Mutating a minibinder against a YggS family enzyme

The target was a YggS family pyridoxal phosphate-dependent enzyme from Neisseria gonorrhoeae.

Target sequence: GQRDCGENYIQEWYGKTEELADLTDIVWHVIGDVQSNKTKFVAERAHWVHTVCRLKTAVRLSRQRRSLMPPLQVCVEVNIAGEAAKHGVAPEEAVALAVEVAKLPNLVVRGLMCVAKANSSETELKTQFQTMQKLLADLNAAGVKADVLSMGMSDDMPAAIECGATHVRIGSAIFGKRG

Starting binder: MEKLRRLLEAFEGEEEEEFDFDLDDARIVVKMMGYDAEDVDRMSEEELRRRFRAAKKLSKELGEPIVFRLLSPEELR

Nothing was measured in the lab: both the structures and the effects of the mutations came from a computational model.

The first mutant was E61L, in the binder's fourth helix, where the glutamate had formed a salt bridge with target K16 while sitting near the like-charged target E19. Predicted affinity was lower. Leucine still lay against K16 but could not pair with its charge, so the bridge was probably worth more than any relief from repulsion.

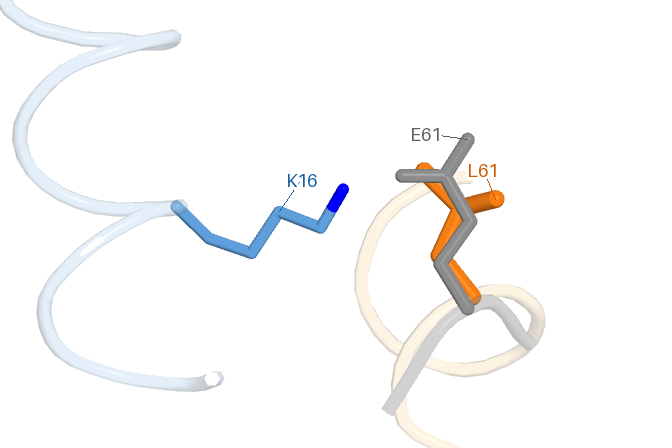
E61L beside target K16, with the old side chain gray, the new one orange and target residues blue. Dashes in these pictures mark polar contacts in a single prediction; the description keeps to bonds found in a majority of the models.

R5K, I66V and F68N came together. Binder R5 had grazed target P158, while I66 and F68, on the binder's strand, made backbone hydrogen bonds to target I170 and V168, with F68 also resting on I170. The predicted loss was large. The model could not place this binder reliably. Putting polar asparagine on a hydrophobic surface was a plausible cause, though not an isolated one.

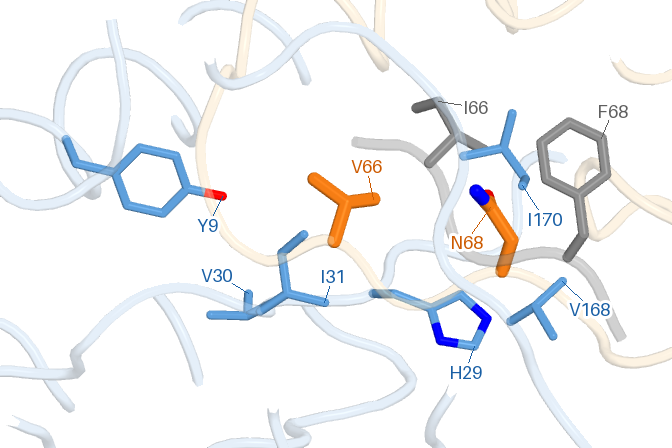
F68N and I66V laid onto the earlier pose, near target V168 and I170.

R51N replaced a fourth-helix arginine that formed a salt bridge with target D25. This mutant was much less likely to bind, by the model. Asparagine found no lasting partner, the binder shifted, and the neighboring bridge from binder R50 to target D22 disappeared. A short, neutral side chain apparently could not anchor this acidic loop.

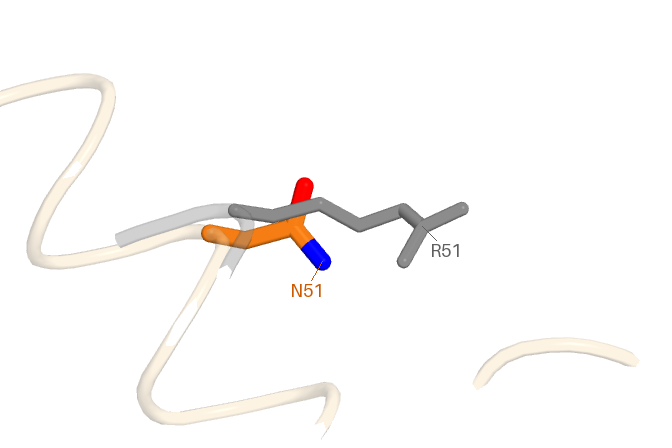
R51N with the old binder laid onto the new pose, and no target residue close enough to draw.

R51Q, L58A and L62F all fell in that same helix. Besides R51's bridge, they involved L58, which lay against target K16 and W28, and L62, against target E12, W13 and K16. The combination came out far behind in the prediction. No dependable pose emerged. Losing the arginine might have sufficed, so little could be concluded about either leucine.

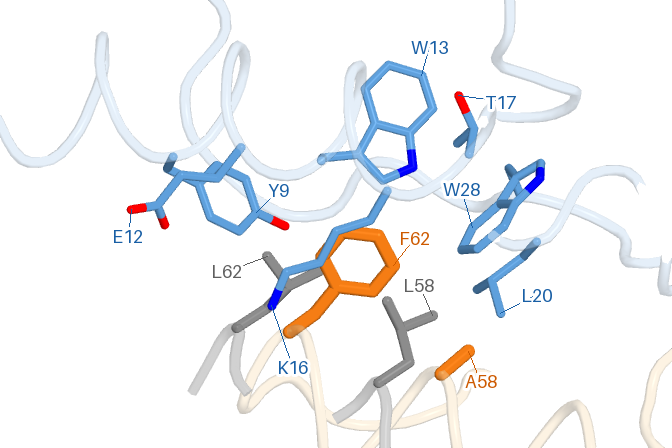
L62F and L58A near target W13, K16 and W28.

R51K exchanged the partner of target D25 for another positive residue. Predicted affinity fell sharply. Lysine kept the bridge, and binder L58 picked up target L20, but binder R50 lost target D22 and L23, and binder Y35 lost target I26. Charge alone seemed insufficient; arginine's longer reach and flat guanidinium group may have held the surrounding contacts in register.

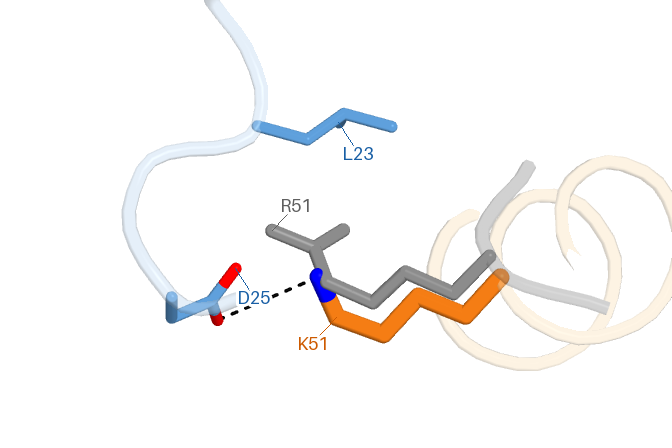
R51K beside target L23 and D25.

The next mutant combined L4R and E9R in the binder's first helix with D24E in its second. Only L4 had touched the target, and just lightly, at I161. The result was a predicted gain, and this became the baseline. None of the new side chains made a persistent contact, so the contacts did not explain the improvement, and no single mutation could be credited.

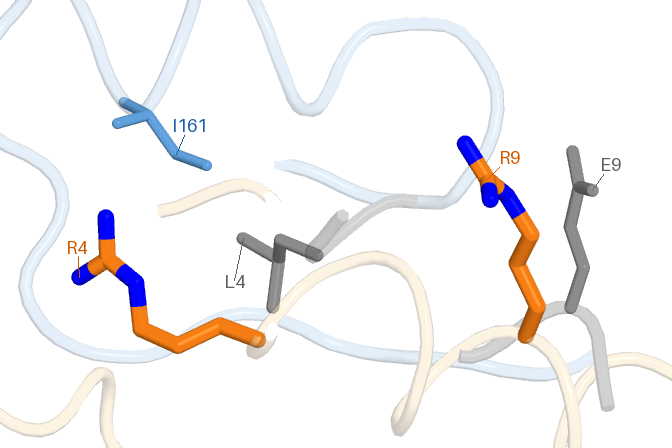
L4R and E9R, with target I161.

M33P altered a second-helix methionine that only brushed target V27 and H29. The mutant finished far behind the baseline in the prediction. Its position on the target was uncertain. With so little contact to lose, the likelier problem was the binder's fold, since proline lacks the backbone NH that a helix uses for hydrogen bonding.

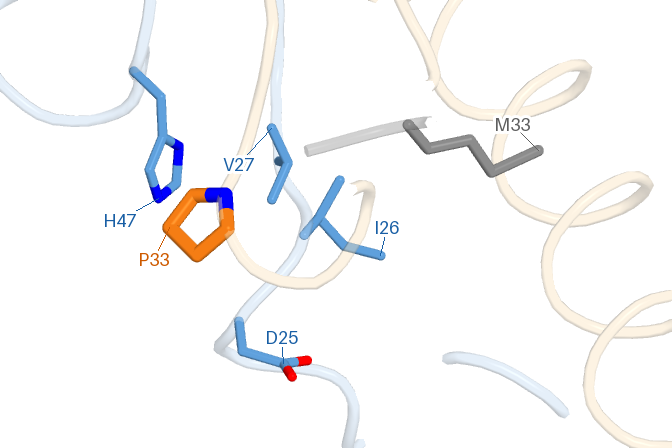
M33P laid onto the earlier pose, near target D25, I26 and V27.

F11L, R50Y and L70V were spread across the interface. Binder F11 had rested on target I170, and R50 had engaged target D22, L23 and the E19 backbone. L70 had touched target I161, T166 and V168, with a backbone bond to T166. Predicted affinity was much lower. Leucine only skimmed I170 and I174, tyrosine kept just L23, and valine no longer reached I161. Thinner packing and the missing salt bridge could both have contributed.

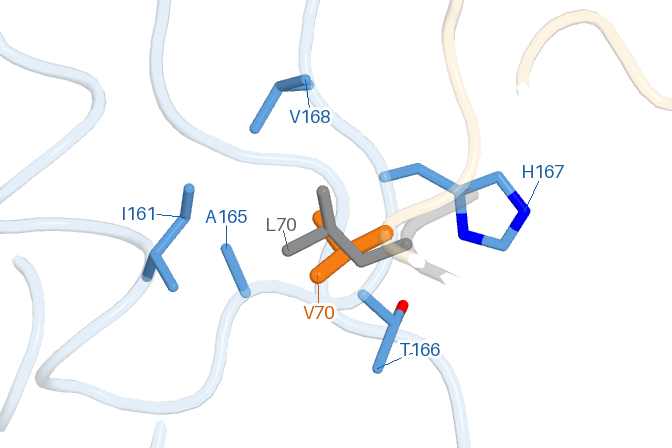
L70V among target I161, T166 and V168.

R5I changed a first-helix arginine that made only glancing contact with target M157 and P158. By the model, this mutant was more likely to bind, and it replaced the baseline. Isoleucine settled against target M157, P158 and I161, and elsewhere binder E64 gained a hydrogen bond to target Y9. A compact, branched hydrocarbon presumably suited this nonpolar patch better than a flexible, charged chain.

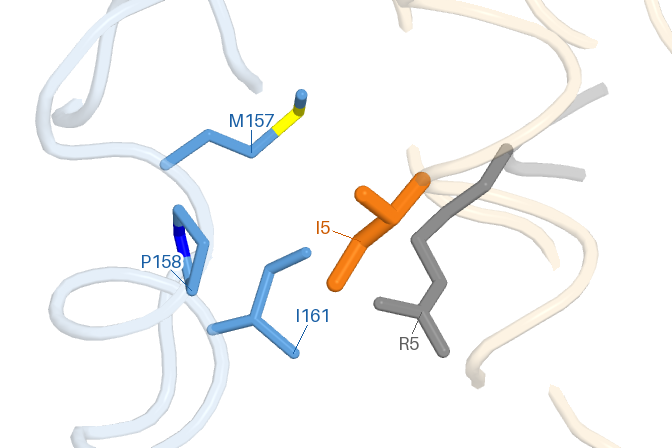
R5I against target M157, P158 and I161.

L8V, E12I and E61W followed. Binder L8 had sat on target M157 and I170. Binder E12 had touched target I170 and hydrogen-bonded to S154 and the A173 backbone, and E61 bridged to target K16. A large predicted loss resulted. Valine kept both neighbors, but isoleucine retained only I170, and tryptophan lay on K16 and E19 without a bridge. Binder M1 and E64 also lost packing. The vanished polar bonds were a likely part of the cost.

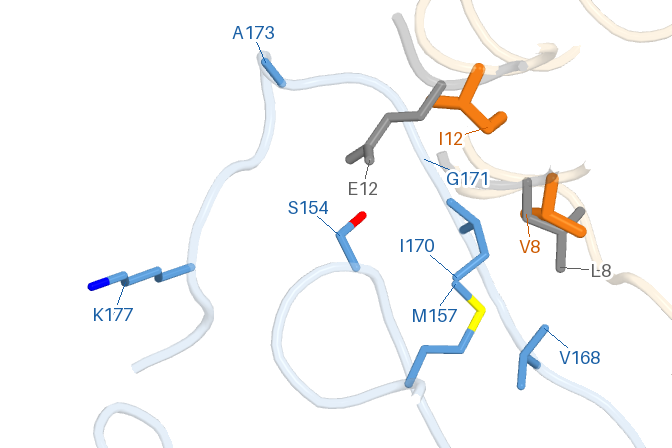
E12I and L8V near target S154, M157, I170 and A173.

Then came R9L, R51N and L58W. Binder R9 had lightly touched target S154, M157 and P158; R51 held target D25 and now also L23; L58 met target K16 and W28. The model rated binding far less likely. It offered no trustworthy arrangement of the complex. R51N had already been costly alone, so the bulky tryptophan could not be judged.

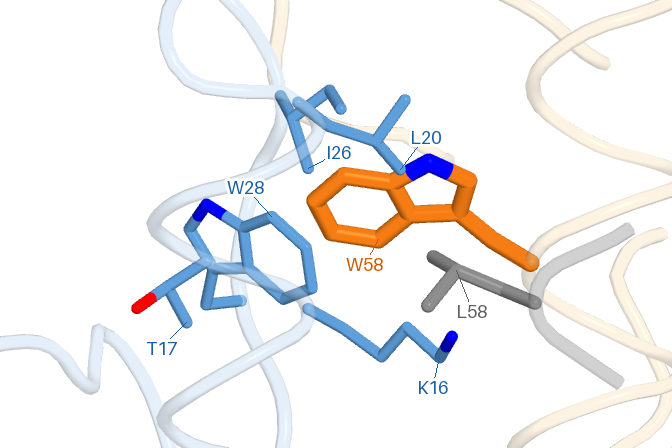
L58W laid onto the earlier pose, near target K16, L20 and W28.

R9I, E12F and P65A changed the lightly engaged R9, the hydrogen-bonding binder E12, and a loop proline nestled against target I31, R169 and I170. Predicted affinity dropped steeply. The docking was too uncertain to read. Phenylalanine could not have supplied glutamate's side-chain hydrogen bond, and alanine may have loosened the approach to the binder's strand, but these effects were not separated.

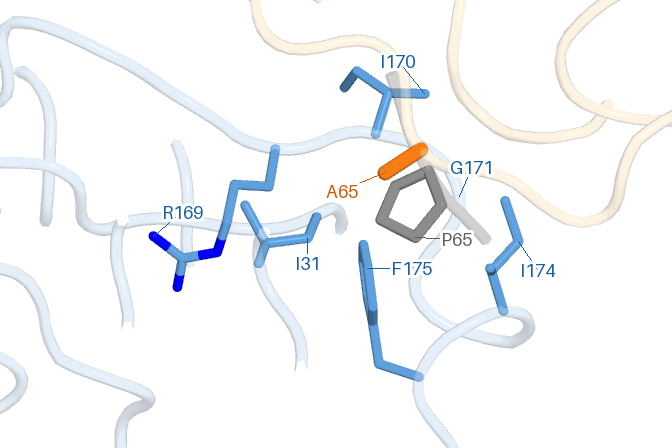
P65A near target I31, R169 and I170.

Y35D replaced a binder loop tyrosine that lay on target D25 and I26. This came out well behind in the prediction, by a large margin. Aspartate held no stable contact, the binder moved, and its R50 let go of target D22 and L23. The mutation removed a broad ring and brought negative charge to an acidic loop, and either could have hurt.

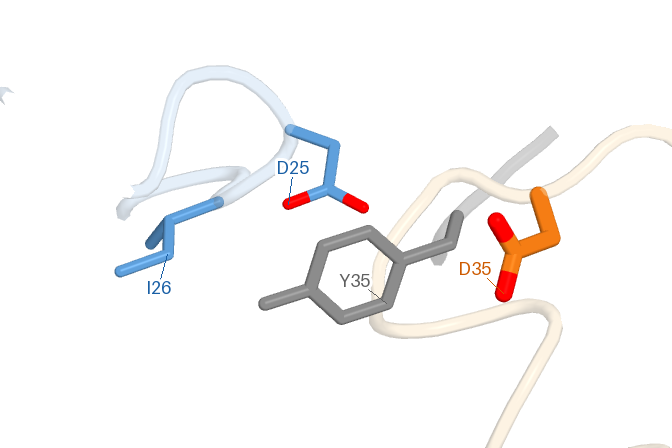
Y35D beside target D25 and I26.

E64K reversed the charge of a binder loop residue that hydrogen-bonded to target Y9 and packed against Y9 and I31. It gave a predicted loss. Lysine merely grazed target Q2, and nearby packing rearranged, with binder L58 trading target K16 for W13 and binder M1 and R50 also losing contacts. Lysine cannot accept a hydrogen bond from the tyrosine hydroxyl, which probably mattered.

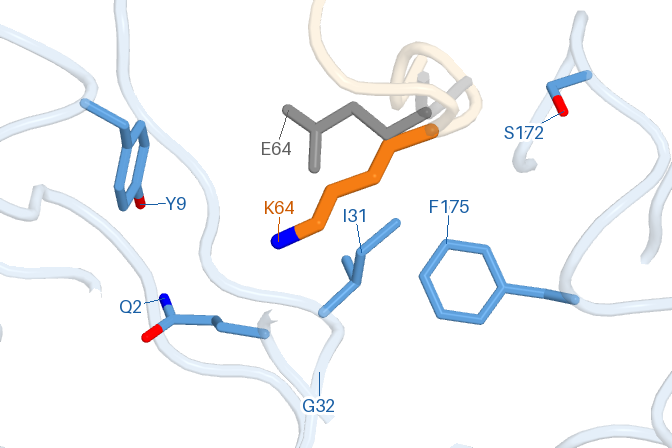
E64K near target Q2, Y9 and I31.

L8V, R51I and E64L involved binder L8's packing on target M157 and I170, R51's hold on target L23 and D25, and E64's contacts with target Y9 and I31. Predicted affinity was far below the baseline's. No pose was convincing. Two polar anchors had gone at once, which could account for the result without implicating the valine.

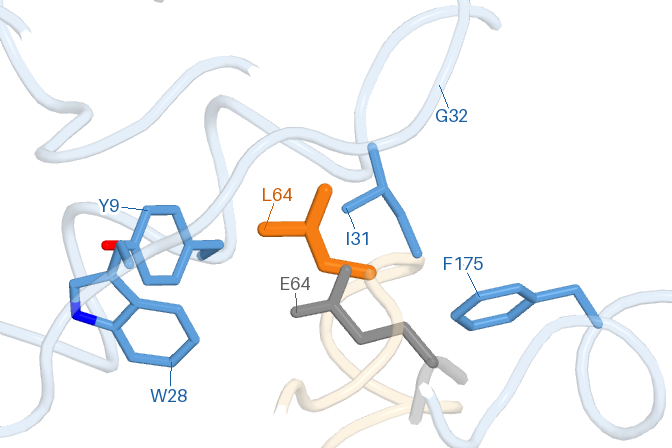
E64L near target Y9, W28 and I31.

M1F, L8M and F68Y changed binder residues around the target's hydrophobic patch: M1 on I161, L8 on M157 and I170, and F68 on I170 with its backbone bonded to V168. The mutant was less likely to bind, by the model. Tyrosine preserved F68's contacts, but F1 had no regular partner and methionine swapped I170 for V168. Binder E12 gained target G171, while I5 lost target P158 and V67 lost target H50. The patch seemed sensitive to shape as well as hydrophobicity.

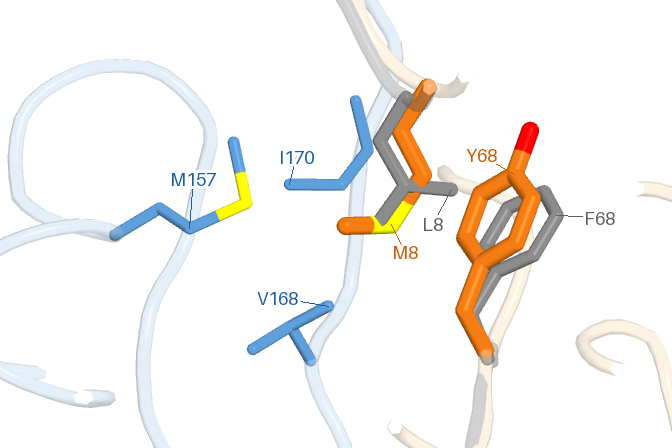
F68Y and L8M near target M157, V168 and I170.

R9K, Y35Q and R50P altered binder R9, at the fringe of target S154, M157 and P158; Y35, on target D25 and I26; and R50, on target D22 and L23. They came out behind in the prediction. Lysine gained a hydrogen bond to the S154 backbone and packed on M157, while glutamine bonded to the D25 backbone but lost I26. Proline only brushed L23. The new bonds apparently did not repay the lost packing and D22 bridge.

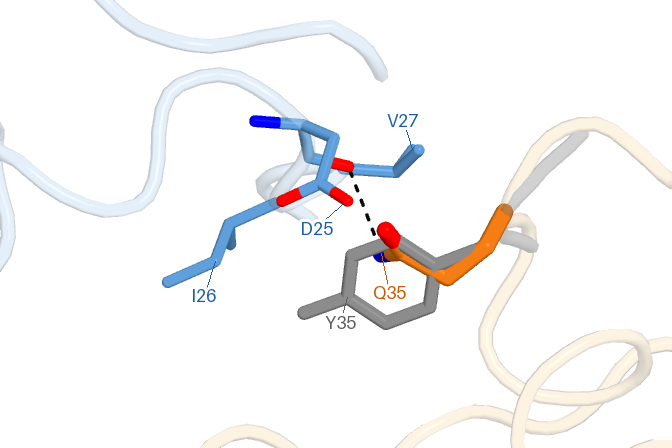
Y35Q beside target D25, I26 and V27.

The best design overall was the R5I mutant, which also carried L4R, E9R and D24E. Its predicted affinity was much higher than the starting binder's, and its interface was modelled with confidence.

Final binder: MEKRIRLLRAFEGEEEEEFDFDLEDARIVVKMMGYDAEDVDRMSEEELRRRFRAAKKLSKELGEPIVFRLLSPEELR

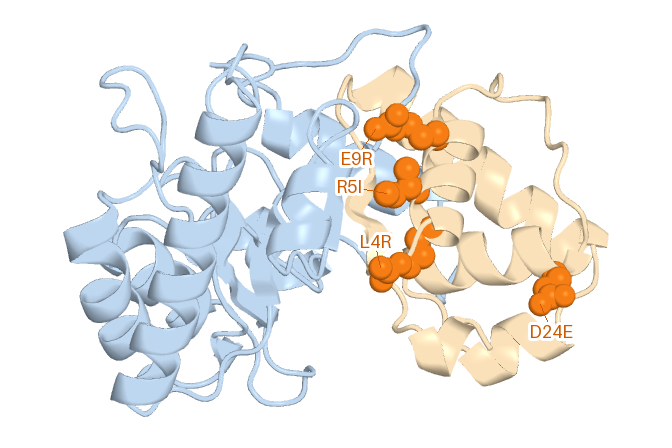
The whole final complex, with the target pale blue, the binder pale orange and side chains that differ from the start as orange spheres.

The predictions favored a binder whose backbone at I66, F68 and L70 paired with target I170, V168 and T166, with nonpolar side chains covering the adjacent M157, P158, I161 and I170. Isoleucine at binder position 5 was the only isolated improvement. Support for keeping binder M1, L8, L58, L62, P65, F68 and L70 was weaker, resting on their contacts and on combined mutants.

Around that core, the model preferred specific partners: binder R51 for target D25, where even lysine fell short, Y35 for target D25 and I26, E61 for target K16, and E64 for target Y9. Binder R50 at target D22 and binder E12 at target S154 also looked worth keeping, though neither was changed alone. The predictions argued against replacing these charged anchors with hydrophobic residues, reversing the charge at binder position 64, placing an acid beside target D25, and putting proline in the binder's second helix.